Biochemist: The target is the chi subunit of DNA polymerase III from Pseudomonadota, with this sequence: MTEIDFYSGGGDRLHTACRLVATAVRKGFKVMIYAPDMATVEQIDKLLWTFSATDFIPHCQTDDKLAEFTPVTLSDSGRNPPHDDVLLNLGPENPPFFSRFRRLIEIAGNTDEDTQAARKRYRFYQDRGYEIRHHRLGAV

The starting binder is an antibody Fv, with a heavy chain (HC) and a light chain (LC): VH: QVQLVQSGAEVKKPGASVKVSCKASGYTFTNFLIHWVRQAPGQGLEWMGYIYPGSGSTKYNEKFRGKATMTSDTSASTAYMELSSLRSDDTAVYYCARSTKFFPFFDYWGQGTTVTVSS VL: DIVMTQSPSTLSASVGDRVTITCKASQDIYSFVAWYQQKPGKAPKLLISDATNLESGVPSRFSGSGSGTEFTLTISSLQPDDFATYFCQQFNDNRVTFGQGTKLEIK

Backbone model:
Amino acid sequence: MTEIDFYSGGGDRLHTACRLVATAVRKGFKVMIYAPDMATVEQIDKLLWTFSATDFIPHCQTDDKLAEFTPVTLSDSGRNPPHDDVLLNLGPENPPFFSRFRRLIEIAGNTDEDTQAARKRYRFYQDRGYEIRHHRLGAV
Amino acid sequence: QVQLVQSGAEVKKPGASVKVSCKASGYTFTNFLIHWVRQAPGQGLEWMGYIYPGSGSTKYNEKFRGKATMTSDTSASTAYMELSSLRSDDTAVYYCARSTKFFPFFDYWGQGTTVTVSS
Amino acid sequence: DIVMTQSPSTLSASVGDRVTITCKASQDIYSFVAWYQQKPGKAPKLLISDATNLESGVPSRFSGSGSGTEFTLTISSLQPDDFATYFCQQFNDNRVTFGQGTKLEIK
């Protein structure tokens, strides 16, 4: 059953995603980042290249030839995932394919809109019987 | 580590006002809510409201609207709660407590500030 | 407002006992309940979040269960350190409310 980790208190959702992805990659996980709109995909793509002055996070689109060799992939559809390891959701709704993955990372952002959408996703997973680990990010 | 440190005990006369401070450390102050919770002698816990230092927005329990004013100073990582027109039934311990905006349960609490109102 | 009703108000028990404290919500609050321990003269301490999630550093003899309108806090084997007052709290919306408290006394 997919393990769900829900993160809050990290500030902006996209910057929090970058920090979480960096940690997951350092621990040897492969991550598919899902965002159903291209604006978000473009934003996270740019942030992953510039997030840390000392670390670049190798990433590509999920349909790239190199996807199976790349620790981080970006997907706007969820089709043909290169692995079943970690899914990171940047969409406003639960990814319909999330149960194919061993882990799901959810992030509650810092705006009212993000927070309300995140609570709906949280209730959705609970109603389906998933255990959720809630992480409160407190570090600067 | 996360810490909330409140100002010291206060003794006031009816009609006065009091301002309690809550200094936060060990986390990003603007990412979390600061709530205020009252406990009258021998009584349970009563939620008064919160401030979100990231935006300055507040939400009050209607019972305390006009009585309590919650503010913050982000440069000092400090939240404040002011009680006006004090009455003897405002005698209580006042706690500050932290939560995420996402889920308002309180993972860290200040040590409490005793406010005594006596004539 | 969502009313949280705790029972019992006072509970006497011996070291080693299994104790259960119940909290009922006036409406469906899903799993949005937290439990606190408060010792005399001290601030409350978070034990359980989200109905069942044991907070870091809390002894494993504490557990939470329930969903919807009825929630329980269980201490599987009471220790002397567990003598305190316990509160439930709902966070289903931005308007927080607490139960009235349960005082756990060692017999």
């Amino acid at each position: 059953m997919t393990e769900i980790d829900f993160y809050s208190g990290g500030g902006d959702r996209l910057h929090t995603a970058c920090r979480l992805v960096a940690t997951a990659v350092r621990k040897g996980f492969k991550v598919m980042i899902y965002a159903p709109d291209m604006a978000t995909v473009e934003q996270i793509d740019k942030l992953l290249w510039t997030f840390s002055a000392t670390d670049f996070i190798p990433h590509c689109q999920t349909d790239d030839k190199l996807a199976e060799f790349t620790p981080v992939t970006l997907s706007d559809s969820g089709r043909n995932p290169p692995h079943d390891d970690v899914l990171l959701n940047l969409g406003p709704e639960n990814p319909p394919f999330f149960s194919r993955f061993r882990r799901l990372i959810e992030i509650a952002g810092n705006t009212d809109e993000d927070t309300q959408a995140a609570r709906k996703r949280y209730r959705f997973y609970q109603d389906r019987g998933y255990e959720i680990r809630h992480h409160r990010l407190g570090a600067v | 580590q996360v810490q909330l440190v409140q100002s010291g005990a206060e003794v006031k006369k009816p009609g006065a006002s009091v301002k309690v401070s809550c200094k936060a450390s060990g986390y990003t102050f603007t990412n979390f809510l600061i709530h205020w919770v009252r406990q009258a002698p021998g009584q349970g816990l009563e939620w008064m409201g919160y401030i979100y230092p990231g935006s300055g927005s507040t939400k009050y329990n209607e019972k305390f609207r006009g009585k309590a004013t919650m503010t913050s100073d982000t440069s000092a990582s400090t939240a404040y709660m002011e009680l006006s027109s004090l009455r003897s039934d405002d005698t209580a311990v006042y706690y500050c407590a932290r939560s995420t905006k996402f889920f308002p349960f309180f993972d860290y609490w200040g040590q409490g500030t005793t406010v005594t109102v006596s004539s | 407002d969502i009313v949280m009703t705790q029972s019992p108000s006072t509970l006497s028990a011996s070291v080693g006992d299994r104790v259960t404290i119940t909290c009922k919500a006036s409406q469906d609050i899903y799993s949005f309940v937290a439990w606190y321990q408060q010792k005399p003269g001290k601030a409350p301490k978070l034990l359980i979040s989200d109905a069942t999630n044991l907070e870091s550093g809390v002894p494993s003899r504490f557990s939470g269960s329930g969903s919807g309108t009825e929630f329980t806090l269980t201490i599987s084997s009471l220790q002397p350190d567990d003598f305190a007052t316990y509160f439930c709290q709902q966070f289903n919306d931005n308007r927080v409310t607490f139960g009235q408290g349960t005082k756990l006394e060692i017999k």

Where does it sit on the target?

Structural biologist: The site spans a helix carrying Asp112, Arg119, Tyr122 and Arg123, strands carrying Phe6, Ser8, His134 and Arg136, and the neighboring loops. Every structure here is predicted, and every change in binding is calculated from those structures rather than measured. Antibody residues are marked HC or LC and numbered sequentially along each chain; unmarked residues belong to the target. Each variant is compared with its parent, the best design up to that point.

Biochemist: What does HC Phe103Ser do?

Structural biologist: Predicted binding is reduced, so the parent stays. This CDR-H3 phenylalanine rests against the target's Arg119, Tyr122 and His134, whereas serine only grazes His134. Nearby, LC Asp50 leaves Tyr122 and hydrogen bonds to His134. Neighbors gain some contacts, but these apparently cannot replace the lost nonpolar surface.

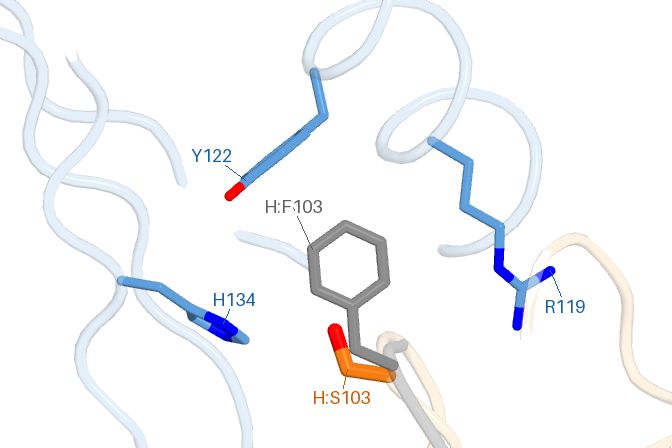
HC Phe103Ser, with the old side chain in gray, the new one in orange, and target Arg119, Tyr122 and His134 in blue. In every panel, a dashed line is a polar contact in that particular model; the description keeps to bonds found in a majority of the models.

Biochemist: And HC Tyr52Phe, in CDR-H2?

Structural biologist: Computed binding goes up, and this variant becomes the parent. Tyrosine hardly reaches Asn110, while phenylalanine settles against it. Removing the hydroxyl may let the ring approach that loop more closely. A backbone hydrogen bond also appears between HC Thr28 and Gly138.

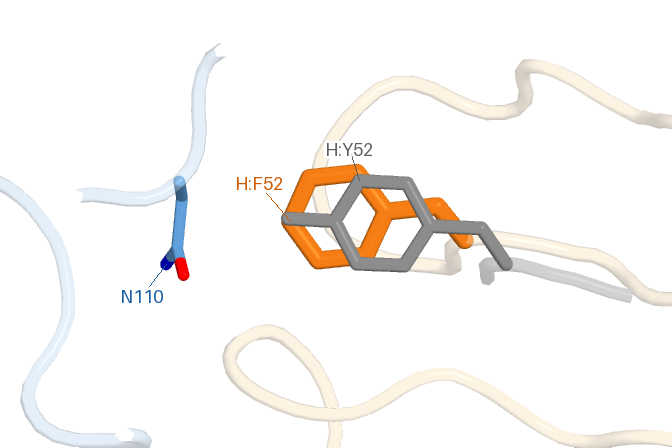
HC Tyr52Phe beside target Asn110.

Biochemist: How does LC Phe91Thr fare?

Structural biologist: It is strongly disfavored by the calculation and is dropped. In the parent, this CDR-L3 residue makes only glancing contact with Arg119. The variant has no reliably predicted pose, so there are no new contacts to compare. Perhaps the ring supports the antibody's own loops in a way that a small, branched threonine cannot.

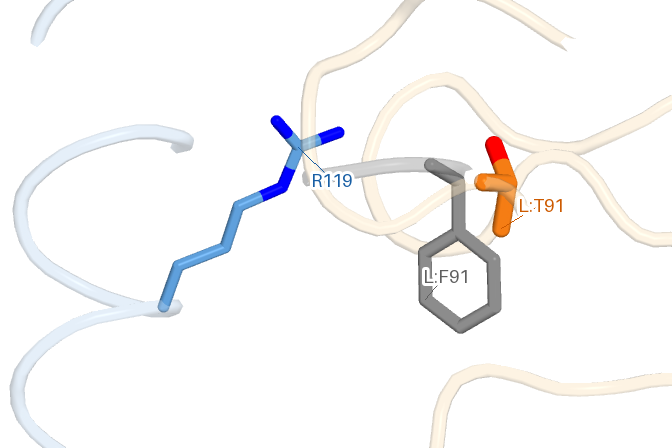
LC Phe91Thr near target Arg119.

Biochemist: What about the same exchange in CDR-H3, HC Phe105Thr?

Structural biologist: Predicted binding is essentially unchanged, so phenylalanine stays. The ring lies against Arg136, and threonine hydrogen bonds to that residue instead. HC Thr100 gains a hydrogen bond to Ser8 and HC Phe102 reaches His134, but CDR-H1 loses contacts with Gly138. The gains and losses seem to cancel.

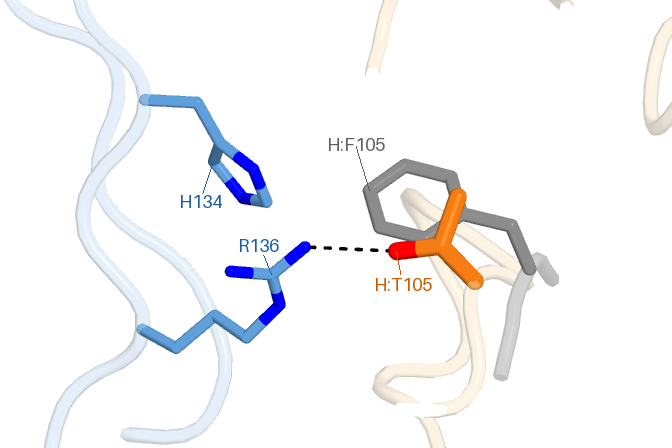
HC Phe105Thr with target His134 and Arg136.

Biochemist: What happens with HC Phe103Leu?

Structural biologist: This mutation is predicted to improve binding, and it joins HC Tyr52Phe in the parent. Leucine contacts Tyr122 and His134 just as the ring does, so my inference is that a smaller, still hydrophobic side chain fits better there. HC Arg98 also no longer sits close to Arg136, which may ease repulsion between their positive charges.

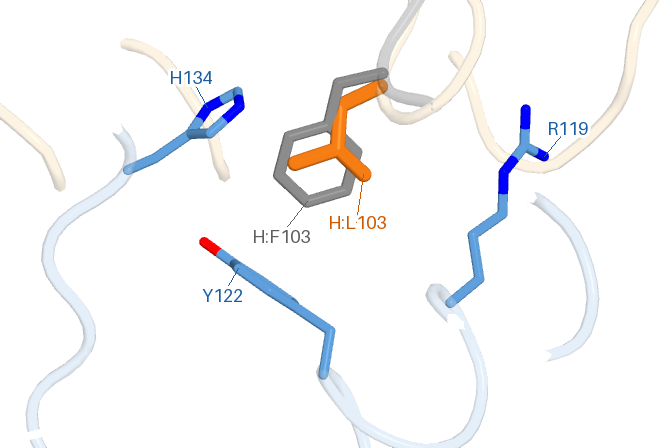
HC Phe103Leu among target Arg119, Tyr122 and His134.

Biochemist: And HC Thr28Glu, in CDR-H1?

Structural biologist: Computed binding stays level, and the mutation is not kept. Both residues hydrogen bond to Gly138 backbone to backbone, an interaction that needs no particular side chain.

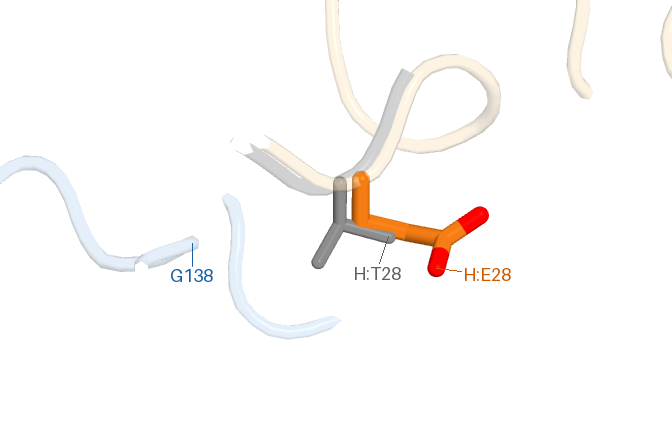
HC Thr28Glu next to target Gly138.

Biochemist: What does LC Tyr30Phe do in CDR-L1?

Structural biologist: The calculation has no real preference, so tyrosine remains. Either ring leans on Arg123, suggesting that the hydroxyl contributes little.

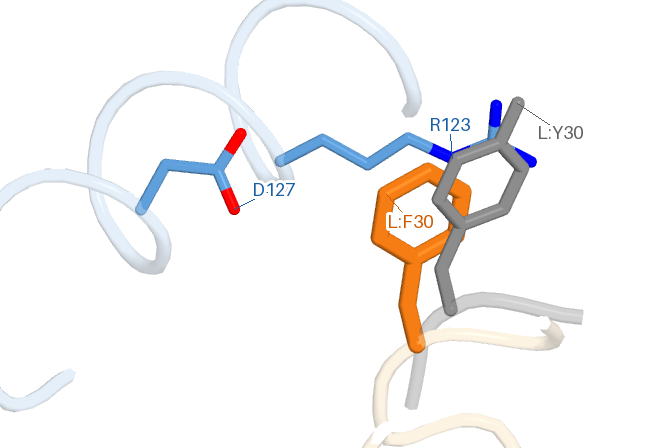
LC Tyr30Phe with target Arg123 and Asp127.

Biochemist: And LC Tyr30Asp?

Structural biologist: Predicted binding is again about the same, and the parent stands. Aspartate keeps the contact with Arg123 and adds a salt bridge to it, while the bond between HC Thr28 and Gly138 disappears. Charged groups must shed water to pair up, so a new salt bridge may bring little net benefit.

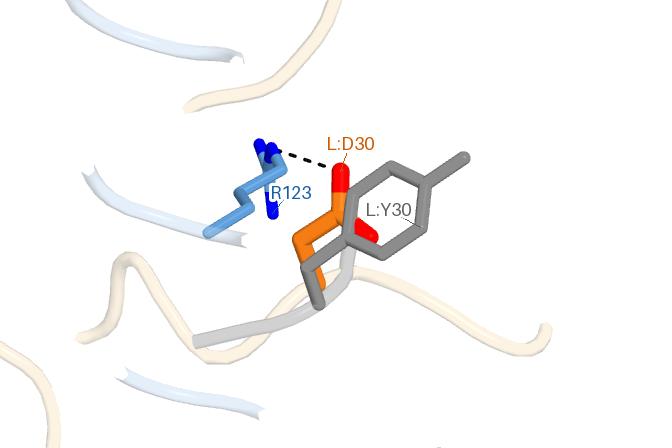
LC Tyr30Asp beside target Arg123.

Biochemist: How does HC Leu103Tyr compare?

Structural biologist: Computed binding goes down sharply, so leucine stays. Leucine nestles against Tyr122 and His134, but with tyrosine the model cannot place the antibody with confidence. Taken with serine and phenylalanine, this suggests a spot that suits a moderately sized nonpolar group and has little room for a ring extended by a hydroxyl.

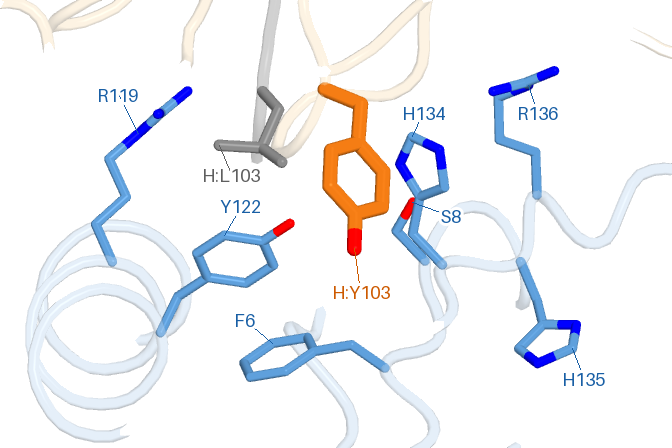
HC Leu103Tyr with target residues including Arg119, Tyr122, His134 and Arg136.

Biochemist: What about its neighbor, HC Phe102Tyr?

Structural biologist: That variant is far less likely to bind, by the model, and is set aside. Phenylalanine sits between the strands and the helix, surrounded by Phe6, Ser8, Ala108, Ala118, Arg119, Tyr122 and His134. Tyrosine keeps much of this, including the backbone hydrogen bond to Arg119, but loses Tyr122 and His134 while picking up Thr115. HC Lys101 also stops resting against Asp112. The pocket probably cannot take a polar hydroxyl without displacing the ring.

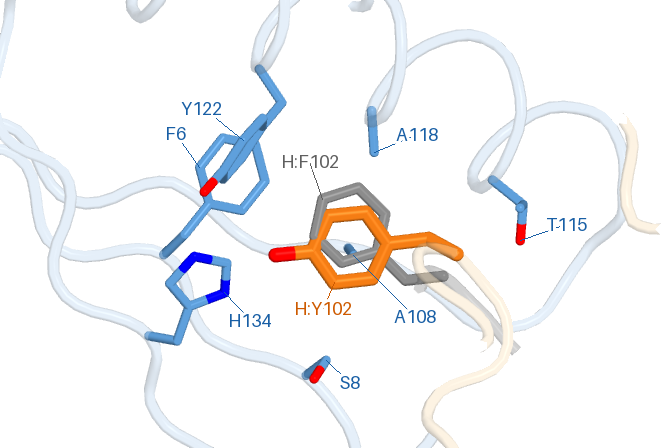
HC Phe102Tyr amid target Phe6, Ser8, Ala108, Thr115, Ala118, Tyr122 and His134.

Biochemist: And HC Lys101Arg?

Structural biologist: There is little change in predicted binding, and lysine is retained. Both side chains form a salt bridge with Asp112 and touch Thr115. Arginine trades lysine's packing against Asn110 for a hydrogen bond to that residue's backbone, and the backbone bond to Arg119 is lost. Either long, positive side chain seems to serve.

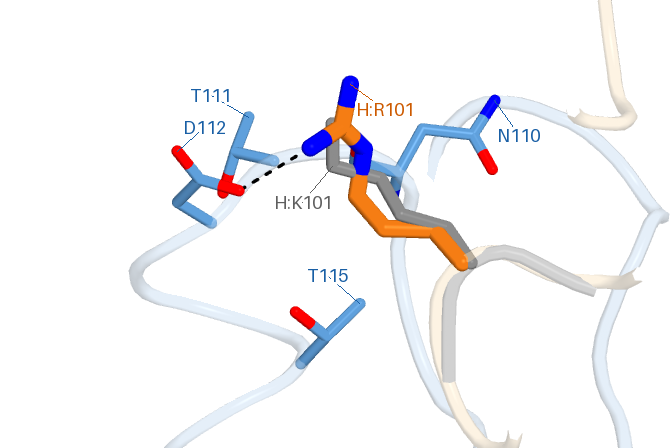
HC Lys101Arg with target Asn110, Thr111, Asp112 and Thr115.

Biochemist: What about HC Lys101Gly?

Structural biologist: It is predicted to impair binding, so lysine stays. Glycine preserves the backbone hydrogen bond to Arg119 but gives up the salt bridge and the packing against Asn110, Asp112 and Thr115. HC Thr100 also loses contact with Arg136. The side chain appears to matter, though charge, reach and glycine's extra flexibility cannot be separated here.

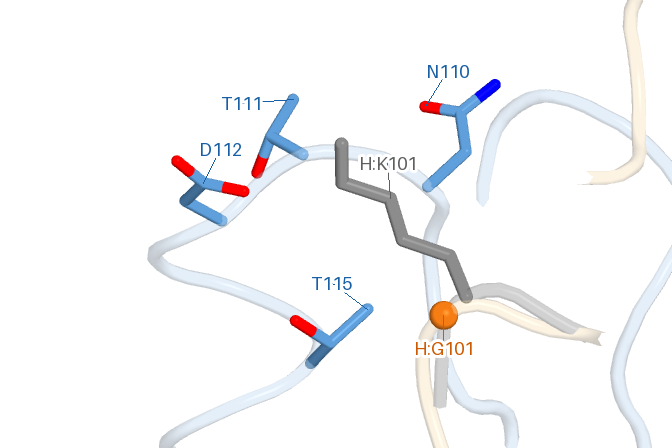
HC Lys101Gly near target Asn110, Thr111, Asp112 and Thr115.

Biochemist: How does HC Thr28Ser fare?

Structural biologist: It is roughly neutral in the calculation and is not carried forward. Serine only brushes Gly138, without threonine's backbone hydrogen bond, which suggests that this bond is a minor contributor.

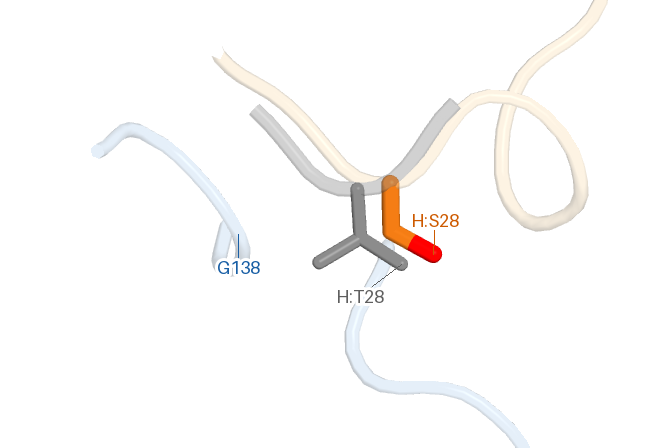
HC Thr28Ser beside target Gly138.

Biochemist: And HC Asn31Ser, in the same loop?

Structural biologist: Computed binding goes down, and the parent keeps asparagine. That residue lies against Gly9 and hydrogen bonds to its backbone. Serine still touches Gly9 but bonds to the backbone of Gly11 instead. A run of glycines offers mainly backbone partners, and the longer amide may meet them with better geometry.

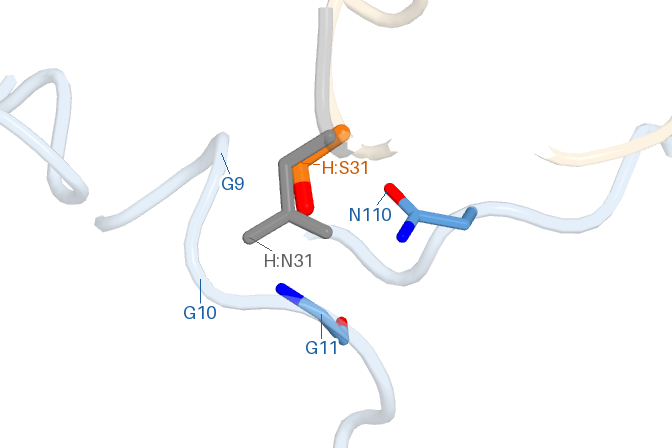
HC Asn31Ser with target Gly9, Gly10, Gly11 and Asn110.

Biochemist: What does LC Asn94Asp do?

Structural biologist: Predicted binding is improved, making this the new parent. The contacts do not explain why: the CDR-L3 asparagine merely skims Arg119, and aspartate has no persistent target contact. Longer-range attraction to the helix's arginines is possible, but that is conjecture.

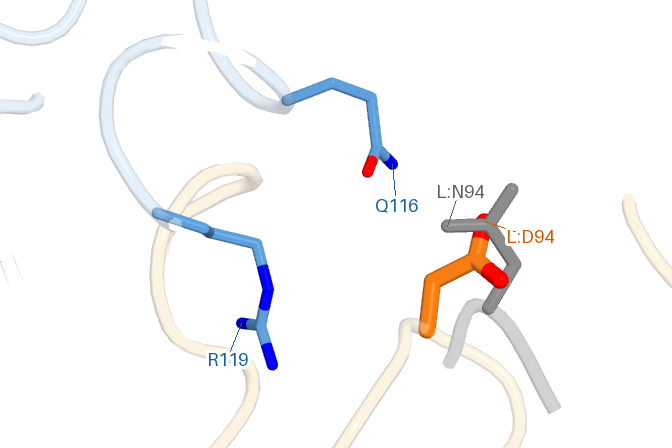
LC Asn94Asp with target Gln116 and Arg119.

Biochemist: And HC Gly26Asn?

Structural biologist: Computed binding holds about steady, so glycine remains. This CDR-H1 glycine is at the fringe of the site, scarcely meeting Gly138 and Val140. Asparagine adds a backbone-to-backbone hydrogen bond with Val140, the target's C-terminal residue, which may be too mobile to offer much.

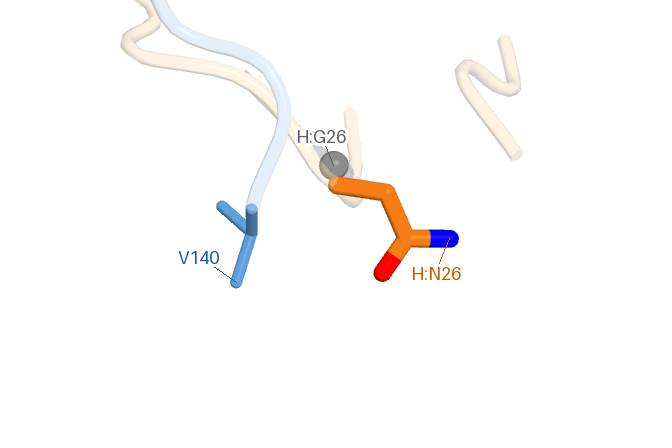
HC Gly26Asn next to target Val140.

Biochemist: Which design comes out best overall?

Structural biologist: The one combining HC Tyr52Phe, HC Phe103Leu and LC Asn94Asp. Its predicted binding is much better than that of the starting design, and its interface is modelled with moderate confidence. Its sequence is: VH: QVQLVQSGAEVKKPGASVKVSCKASGYTFTNFLIHWVRQAPGQGLEWMGYIFPGSGSTKYNEKFRGKATMTSDTSASTAYMELSSLRSDDTAVYYCARSTKFLPFFDYWGQGTTVTVSS VL: DIVMTQSPSTLSASVGDRVTITCKASQDIYSFVAWYQQKPGKAPKLLISDATNLESGVPSRFSGSGSGTEFTLTISSLQPDDFATYFCQQFNDDRVTFGQGTKLEIK

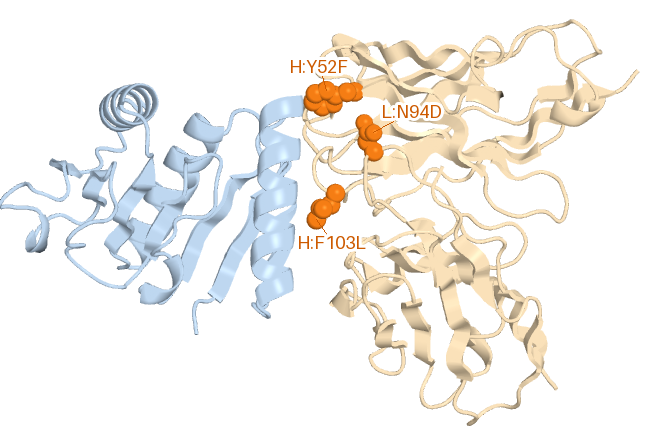
The whole final complex, with the target in pale blue, the antibody in pale orange, and the side chains that differ from the start as orange spheres.

Biochemist: So what does this target want from a binder?

Structural biologist: The predictions favor an interface centered on CDR-H3: phenylalanine at HC 102 in the pocket between strands and helix, leucine at HC 103 against Tyr122 and His134, and lysine or arginine at HC 101 paired with Asp112. Around that core, they prefer HC Asn31 at the glycine loop, HC Phe52 against Asn110, LC Phe91 and, for unclear reasons, LC Asp94. The modelled complex also pairs HC Asp107 and LC Glu55 with Arg136, and LC Asp50 with Tyr122 and Gln126, though no variant tests those positions.

HC 26, HC 28, HC 105 and LC 30 tolerate the substitutions tried, and new hydrogen bonds or salt bridges there bring no clear predicted gain. The calculation most strongly disfavors tyrosine at HC 102 or HC 103 and threonine at LC 91. It also argues against cutting HC 31 or HC 103 down to serine, or HC 101 to glycine.